# Shaping a nanobody against a Pontibacter nucleotidyltransferase

The starting design is a 120-residue nanobody modelled against a Pontibacter nucleotidyltransferase, possibly just one domain of it. All structures and outcomes here are computed, and none is measured.

Target: MKAIFNDIVIAESERTVKVGGNHYFPSNEVNHQYLEESRTHTTQEGMGEASFYHVKVNGEVKLDAAWTYPNPEKKAEEVRSYIAFTDAVELKD

Starting nanobody, numbered sequentially: QVQLQESGGGLVQPGGSLRLSCAASGSFKSIHIMGWYRQDPGKGRELVALILSDGRTDYAGSVKGRFTISRDNAKNTVYLEMSSLKPEDTAVYYCNALALTRDGYFENFWGQGTQVTVSS

The nanobody's CDR3 loop sets Phe106 against target Thr42, Gln44, Phe52 and Trp67. CDR1 and CDR2 gather around target Lys62, Leu63 and Asp64, while framework Trp110 meets target Asp87. Each variant changes the nanobody and is compared with the parent, the best design so far.

## 1. Thr101→Leu and Tyr105→Gln

Predicted binding is improved, and this variant becomes the parent. Gln105 keeps tyrosine's contact with target Met47 but leaves Val19 and Gly20; position 101 makes no lasting contact either way. Elsewhere, binder Leu98 gains packing against target Phe52, and binder Glu107 hydrogen-bonds to the target's Gly21 backbone. The benefit may be indirect and cannot be assigned to either change.

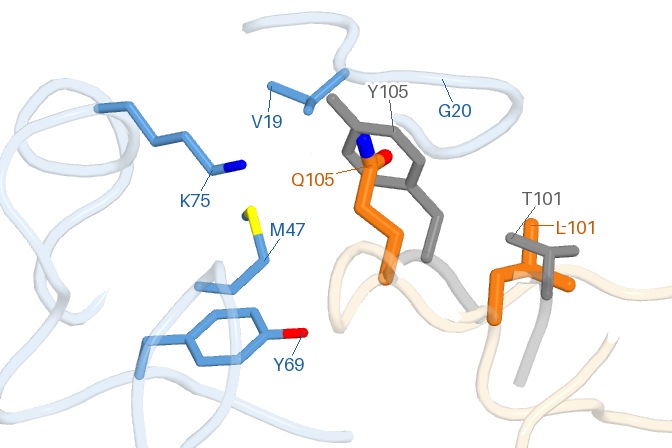
Tyr105→Gln and Thr101→Leu with target Val19, Gly20 and Met47, showing old side chains in gray, new in orange and target residues in blue. Here and below, any dashes link polar atoms that lie close in one sampled model; the text counts only contacts that most of the models share.

## 2. Tyr59→Ser and Asn96→Arg

This pair is predicted to be deleterious. Ser59 loses a marginal contact with target Lys62. Asn96 hydrogen-bonds to target Asp87, whereas Arg96 forms a salt bridge with target Asp64 in a different binding pose. The new charge pair may not repay that rearrangement.

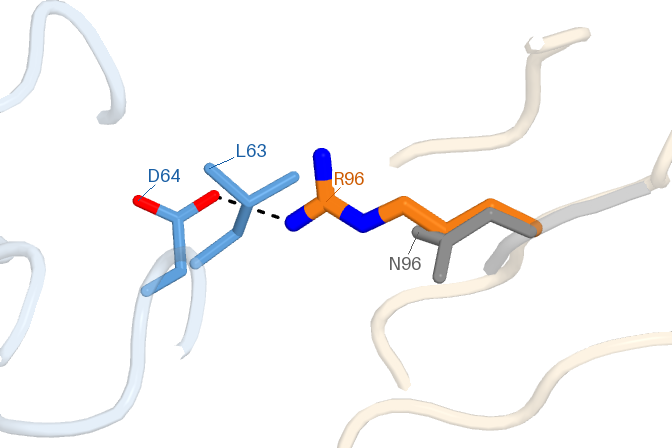
Asn96→Arg near target Leu63 and Asp64, with the old binder superimposed on the new pose.

## 3. Leu52→Met and Phe106→Tyr

Predicted binding is reduced. Met52 rests on target Leu63 and Asp64 as leucine does. Tyr106 stays against target Phe52 and Trp67, trading packing on Thr42 for a hydrogen bond, and binder Arg56 gains a salt bridge to target Asp64. These contacts do not explain the decline.

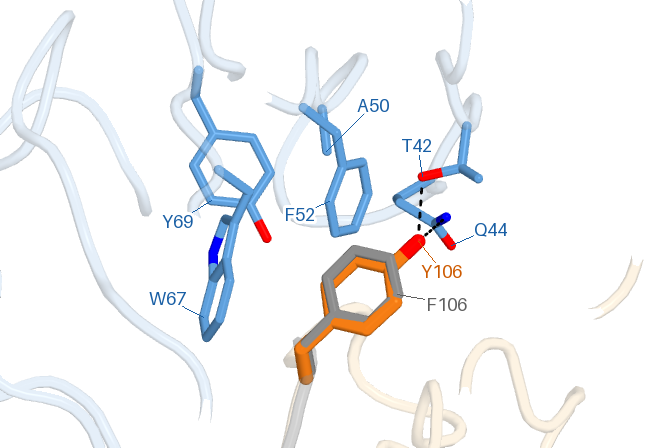
Phe106→Tyr among target Thr42, Phe52 and Trp67.

## 4. Asp58→Glu and Glu107→Gln

Together these are predicted to be strongly deleterious. The longer Glu58 reaches target Val61 and forms a salt bridge with Lys62. Gln107, however, gives up glutamate's packing on target Gly20 and its bond to the Gly21 backbone. Binder Tyr37 and Asn96 also lose hydrogen bonds to target Ala88 and Asp87, so the losses plausibly outweigh the gain.

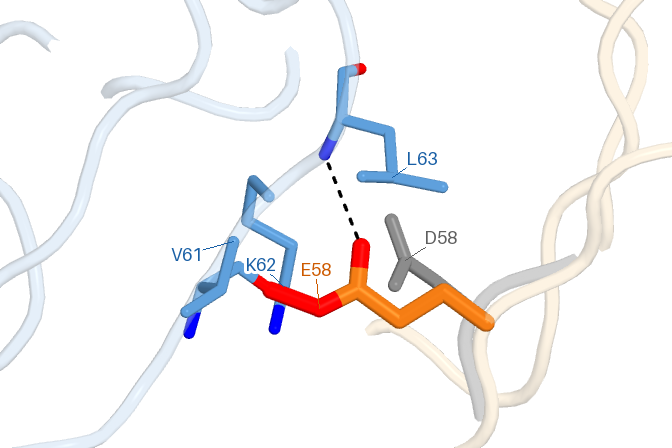
Asp58→Glu beside target Val61, Lys62 and Leu63.

## 5. Gln105→Thr and Phe106→Tyr

The variant has reduced predicted binding. Where glutamine lies against target Met47, the shorter Thr105 only grazes Met47 and Val19. Tyr106 again hydrogen-bonds to target Thr42, and binder Lys29 gains a bond to target Gln44. Thinner contact at 105 is a possible cause, though it is not isolated.

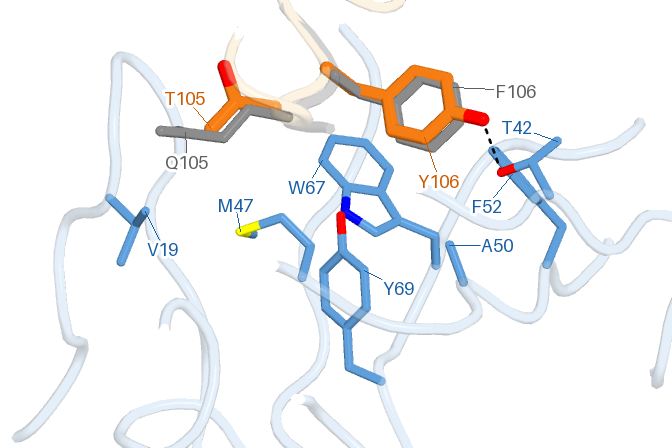
Gln105→Thr and Phe106→Tyr with target Val19, Thr42, Met47, Phe52 and Trp67.

## 6. Leu52→Asn and Glu107→Lys

Predicted binding is sharply reduced, and the nanobody cannot be placed reliably. Asn52 makes the side chain facing target Leu63 polar, while Lys107 reverses the charge beside target Gly20 and Gly21. Either could be disruptive, but the new contacts are unknown.

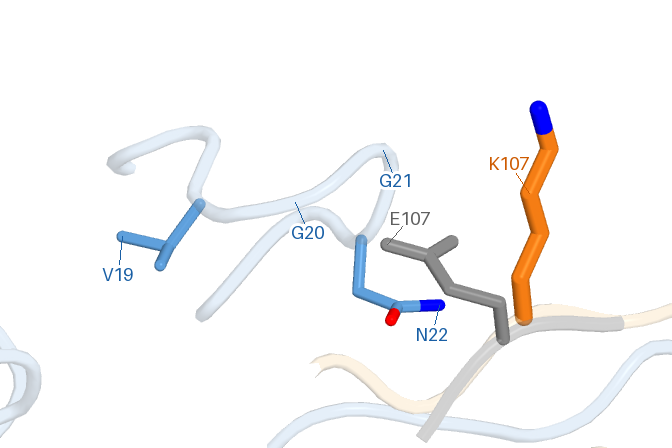
Glu107→Lys near target Val19, Gly20, Gly21 and Asn22.

## 7. Leu52→Thr

This single change is predicted to be highly deleterious. Threonine scarcely reaches target Leu63 and Asp64, which leucine covers. Binder Asp58 loses packing on target Lys62, and binder Asn96 its bond to target Asp87, although binder Arg56 pairs with target Asp64. Leucine's reach and nonpolar shape probably help seat the wider interface.

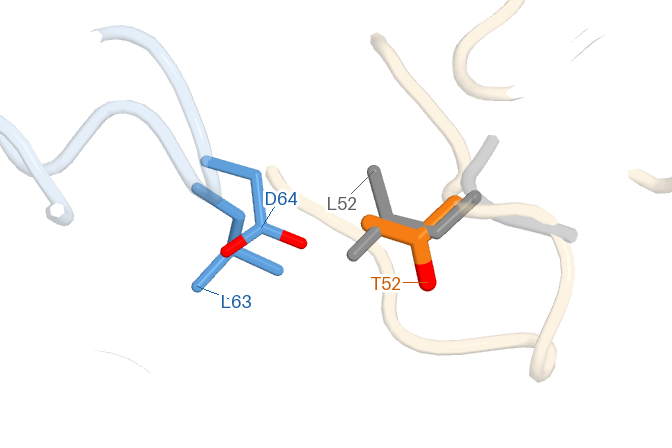
Leu52→Thr opposite target Leu63 and Asp64.

## 8. Lys29→Arg and Gln105→Trp

The pair is predicted to be beneficial and is carried into the new parent. Arg29 packs against and hydrogen-bonds to target Gln44, where lysine has no persistent contact. Trp105 extends beyond target Met47 to Val19, Tyr24, Ala76 and Val79, a largely nonpolar patch suited to its broad ring. Either change could contribute.

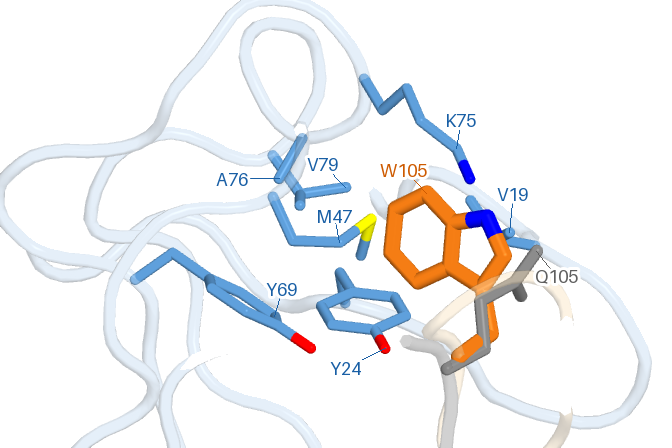
Gln105→Trp among target Val19, Tyr24, Met47, Ala76 and Val79.

## 9. Ile33→Phe and Asp54→Gly

Here predicted binding is greatly reduced. Ile33 lies against target Asp64, but the bulkier phenylalanine meets target Thr86 instead. Gly54 removes a salt bridge with target Arg39. Binder Asp58 and Asn96 also lose contacts, suggesting a disturbance that spreads beyond the changed sites.

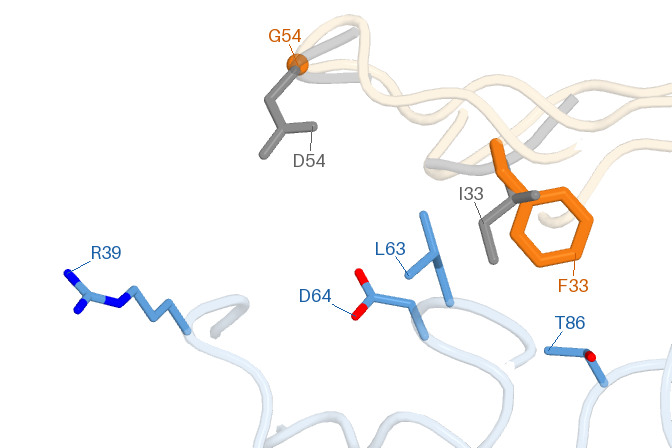
Ile33→Phe and Asp54→Gly with target Arg39, Asp64 and Thr86.

## 10. Gly104→Gln and Phe106→His

A strongly deleterious effect is predicted. Gly104 only brushes the target, while Gln104 bonds through its backbone to target Gln44. His106 stays against target Phe52 and Trp67 and hydrogen-bonds to Thr42. Binder Arg29 loses its bond to target Gln44, and binder Asn96 and Asn108 lose theirs to target Asp87. The loop may need glycine's flexibility, phenylalanine's nonpolar ring, or both.

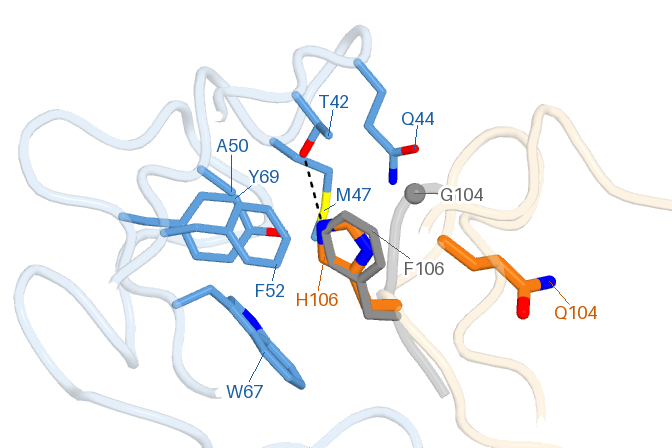
Gly104→Gln and Phe106→His near target Thr42, Gln44, Phe52 and Trp67.

## 11. Trp105→Asp

Predicted binding is essentially unchanged, so the parent keeps tryptophan. Aspartate abandons most of the nonpolar patch but still touches target Met47 and hydrogen-bonds to Asn22, Tyr24 and Tyr69. The backbones of binder Leu101 and Arg102 also bond to target Gln44. Polar interactions apparently compensate for the lost packing.

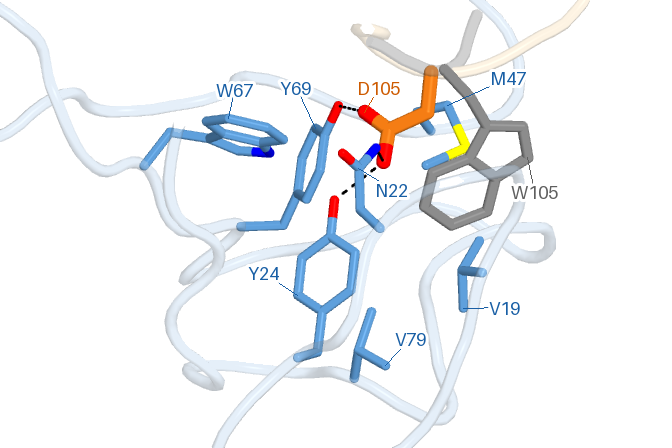
Trp105→Asp with target Asn22, Tyr24, Met47 and Tyr69.

## 12. Asp58→Tyr and Leu100→Tyr

These changes are predicted to be severely deleterious, leaving no dependable pose. In the parent, Asp58 fits against target Lys62 and bonds to the Leu63 backbone, while Leu100 rests on target Gln44. Large rings might crowd either site.

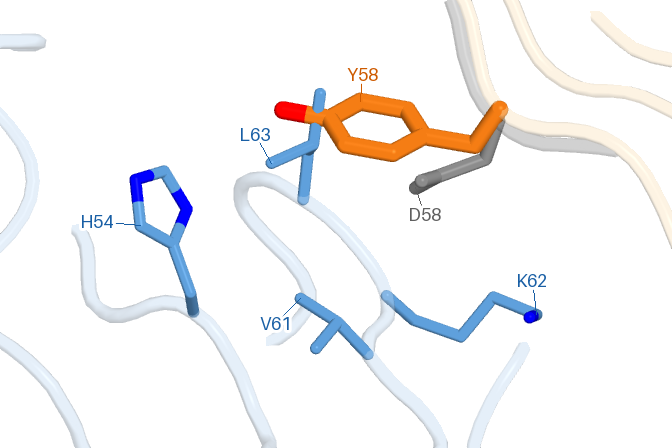
Asp58→Tyr near target Lys62 and Leu63, with the variant superimposed on the parent's pose.

## 13. Asn108→Lys

Predicted binding is improved, and Lys108 joins the parent. Asparagine touches target Asp87 and bonds to its backbone. Lysine instead forms a salt bridge with Asp87, packs along it and Thr86, and hydrogen-bonds to target Asn22 and the Phe85 backbone. Its length and positive charge seem well matched to these oxygen-bearing partners.

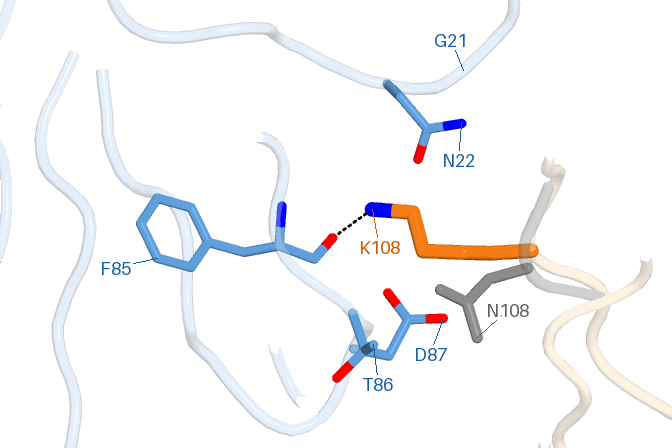
Asn108→Lys among target Asn22, Phe85, Thr86 and Asp87.

## 14. Ile33→His and Arg56→Glu

The result is greatly reduced predicted binding. His33 shifts from target Asp64 to Thr86. Arg56 sits near the like-charged target Arg39, so glutamate might seem a better partner. Yet Glu56 turns to target Leu63, losing the packing on Arg39 and a hydrogen bond to Thr40. Binder Asp54 also loses its salt bridge to target Arg39. Charge alone appears a poor guide here.

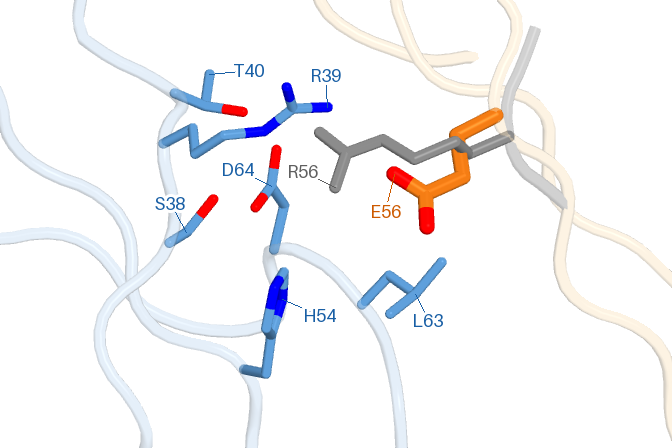
Arg56→Glu with target Arg39, Thr40 and Leu63.

## 15. Leu52→Asn

On its own, this change is predicted to be deleterious. Asparagine hydrogen-bonds to target Asp64 but gives up leucine's packing on it and Leu63. Binder His32 and Arg56 lose packing too. As with threonine, a polar side chain seems unable to replace leucine's support.

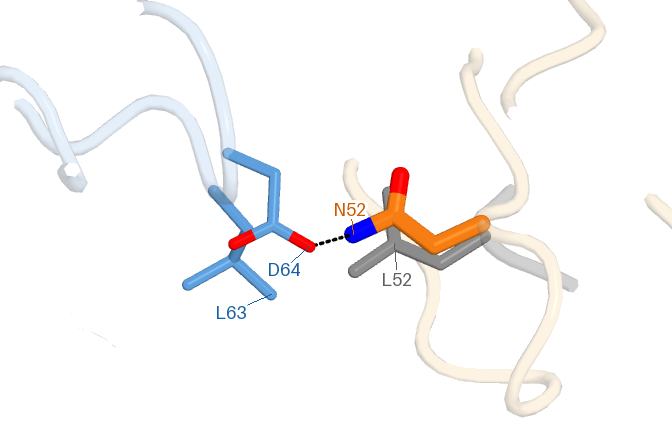
Leu52→Asn beside target Leu63 and Asp64.

## 16. Leu98→Gln

Predicted binding is reduced. Leucine lies against target Phe52 and Trp67, whereas glutamine retains only Trp67. Binder Lys108 also loses its hydrogen bonds to target Asn22 and Phe85. An amide probably suits this aromatic surface less well than a hydrocarbon does.

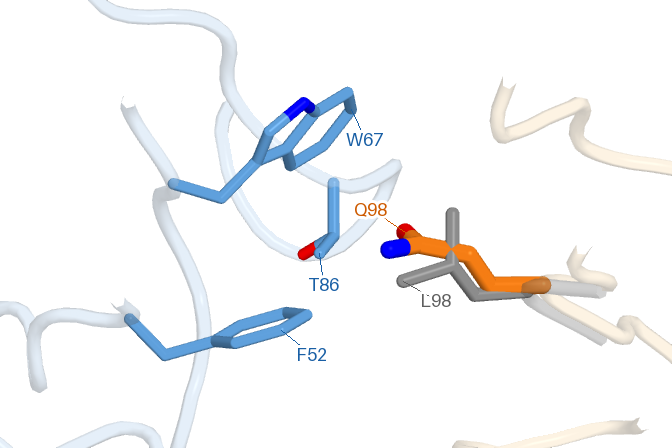
Leu98→Gln against target Phe52 and Trp67.

## 17. Phe106→Tyr

The change is predicted to be neutral, and phenylalanine stays. Tyrosine preserves the backbone bond to target Asn22 and the packing on Phe52 and Trp67, exchanging packing on Thr42 for a hydrogen bond. This points toward the accompanying changes as the cause of the declines in variants 3 and 5, although their parent differs.

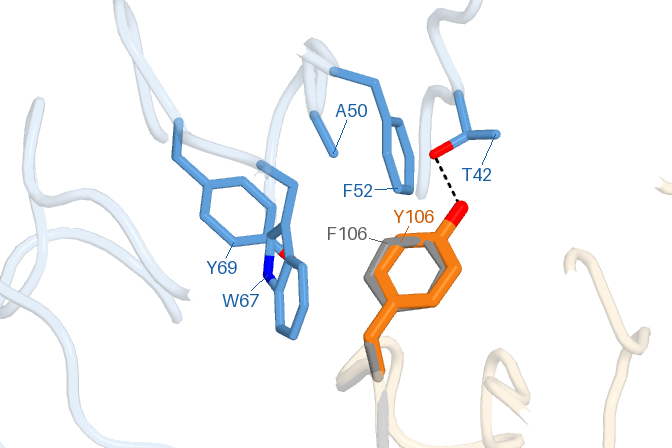
Phe106→Tyr with target Thr42, Phe52 and Trp67.

## What the predictions favor

The best design is variant 13, which differs from the start by Lys29→Arg, Thr101→Leu, Tyr105→Trp and Asn108→Lys. Its predicted binding is much improved, and its interface is modelled with confidence.

Final nanobody: QVQLQESGGGLVQPGGSLRLSCAASGSFRSIHIMGWYRQDPGKGRELVALILSDGRTDYAGSVKGRFTISRDNAKNTVYLEMSSLKPEDTAVYYCNALALLRDGWFEKFWGQGTQVTVSS

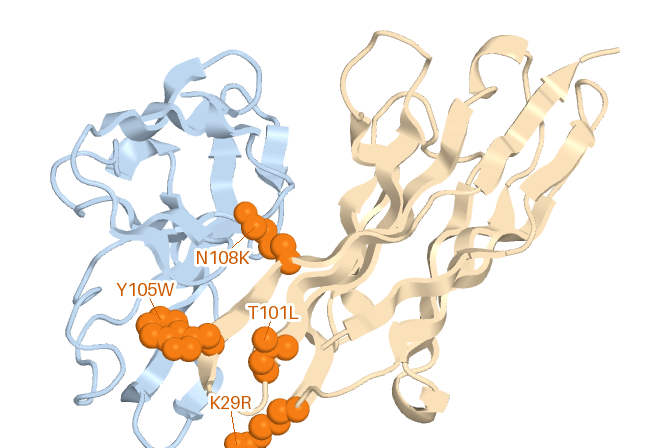
The final complex, with the target pale blue, the nanobody pale orange and side chains that differ from the start as orange spheres.

The predictions favor nonpolar packing at binder Leu52, against target Leu63 and Asp64, and at binder Leu98, against target Phe52 and Trp67. Binder position 106 covers the same aromatic surface with phenylalanine or tyrosine. Position 105 accepts either tryptophan's packing or aspartate's hydrogen bonds, and 108 favors a long, positive side chain reaching target Asp87.

Binder Ile33, Asp54, Arg56, Asp58, Asn96, Gly104 and Glu107 seem worth keeping, as does Arg29, though the evidence for each comes only from paired changes. The clearest things to avoid are polar replacements for Leu52 or Leu98, and a new hydrogen bond or salt bridge gained at the expense of surrounding contacts.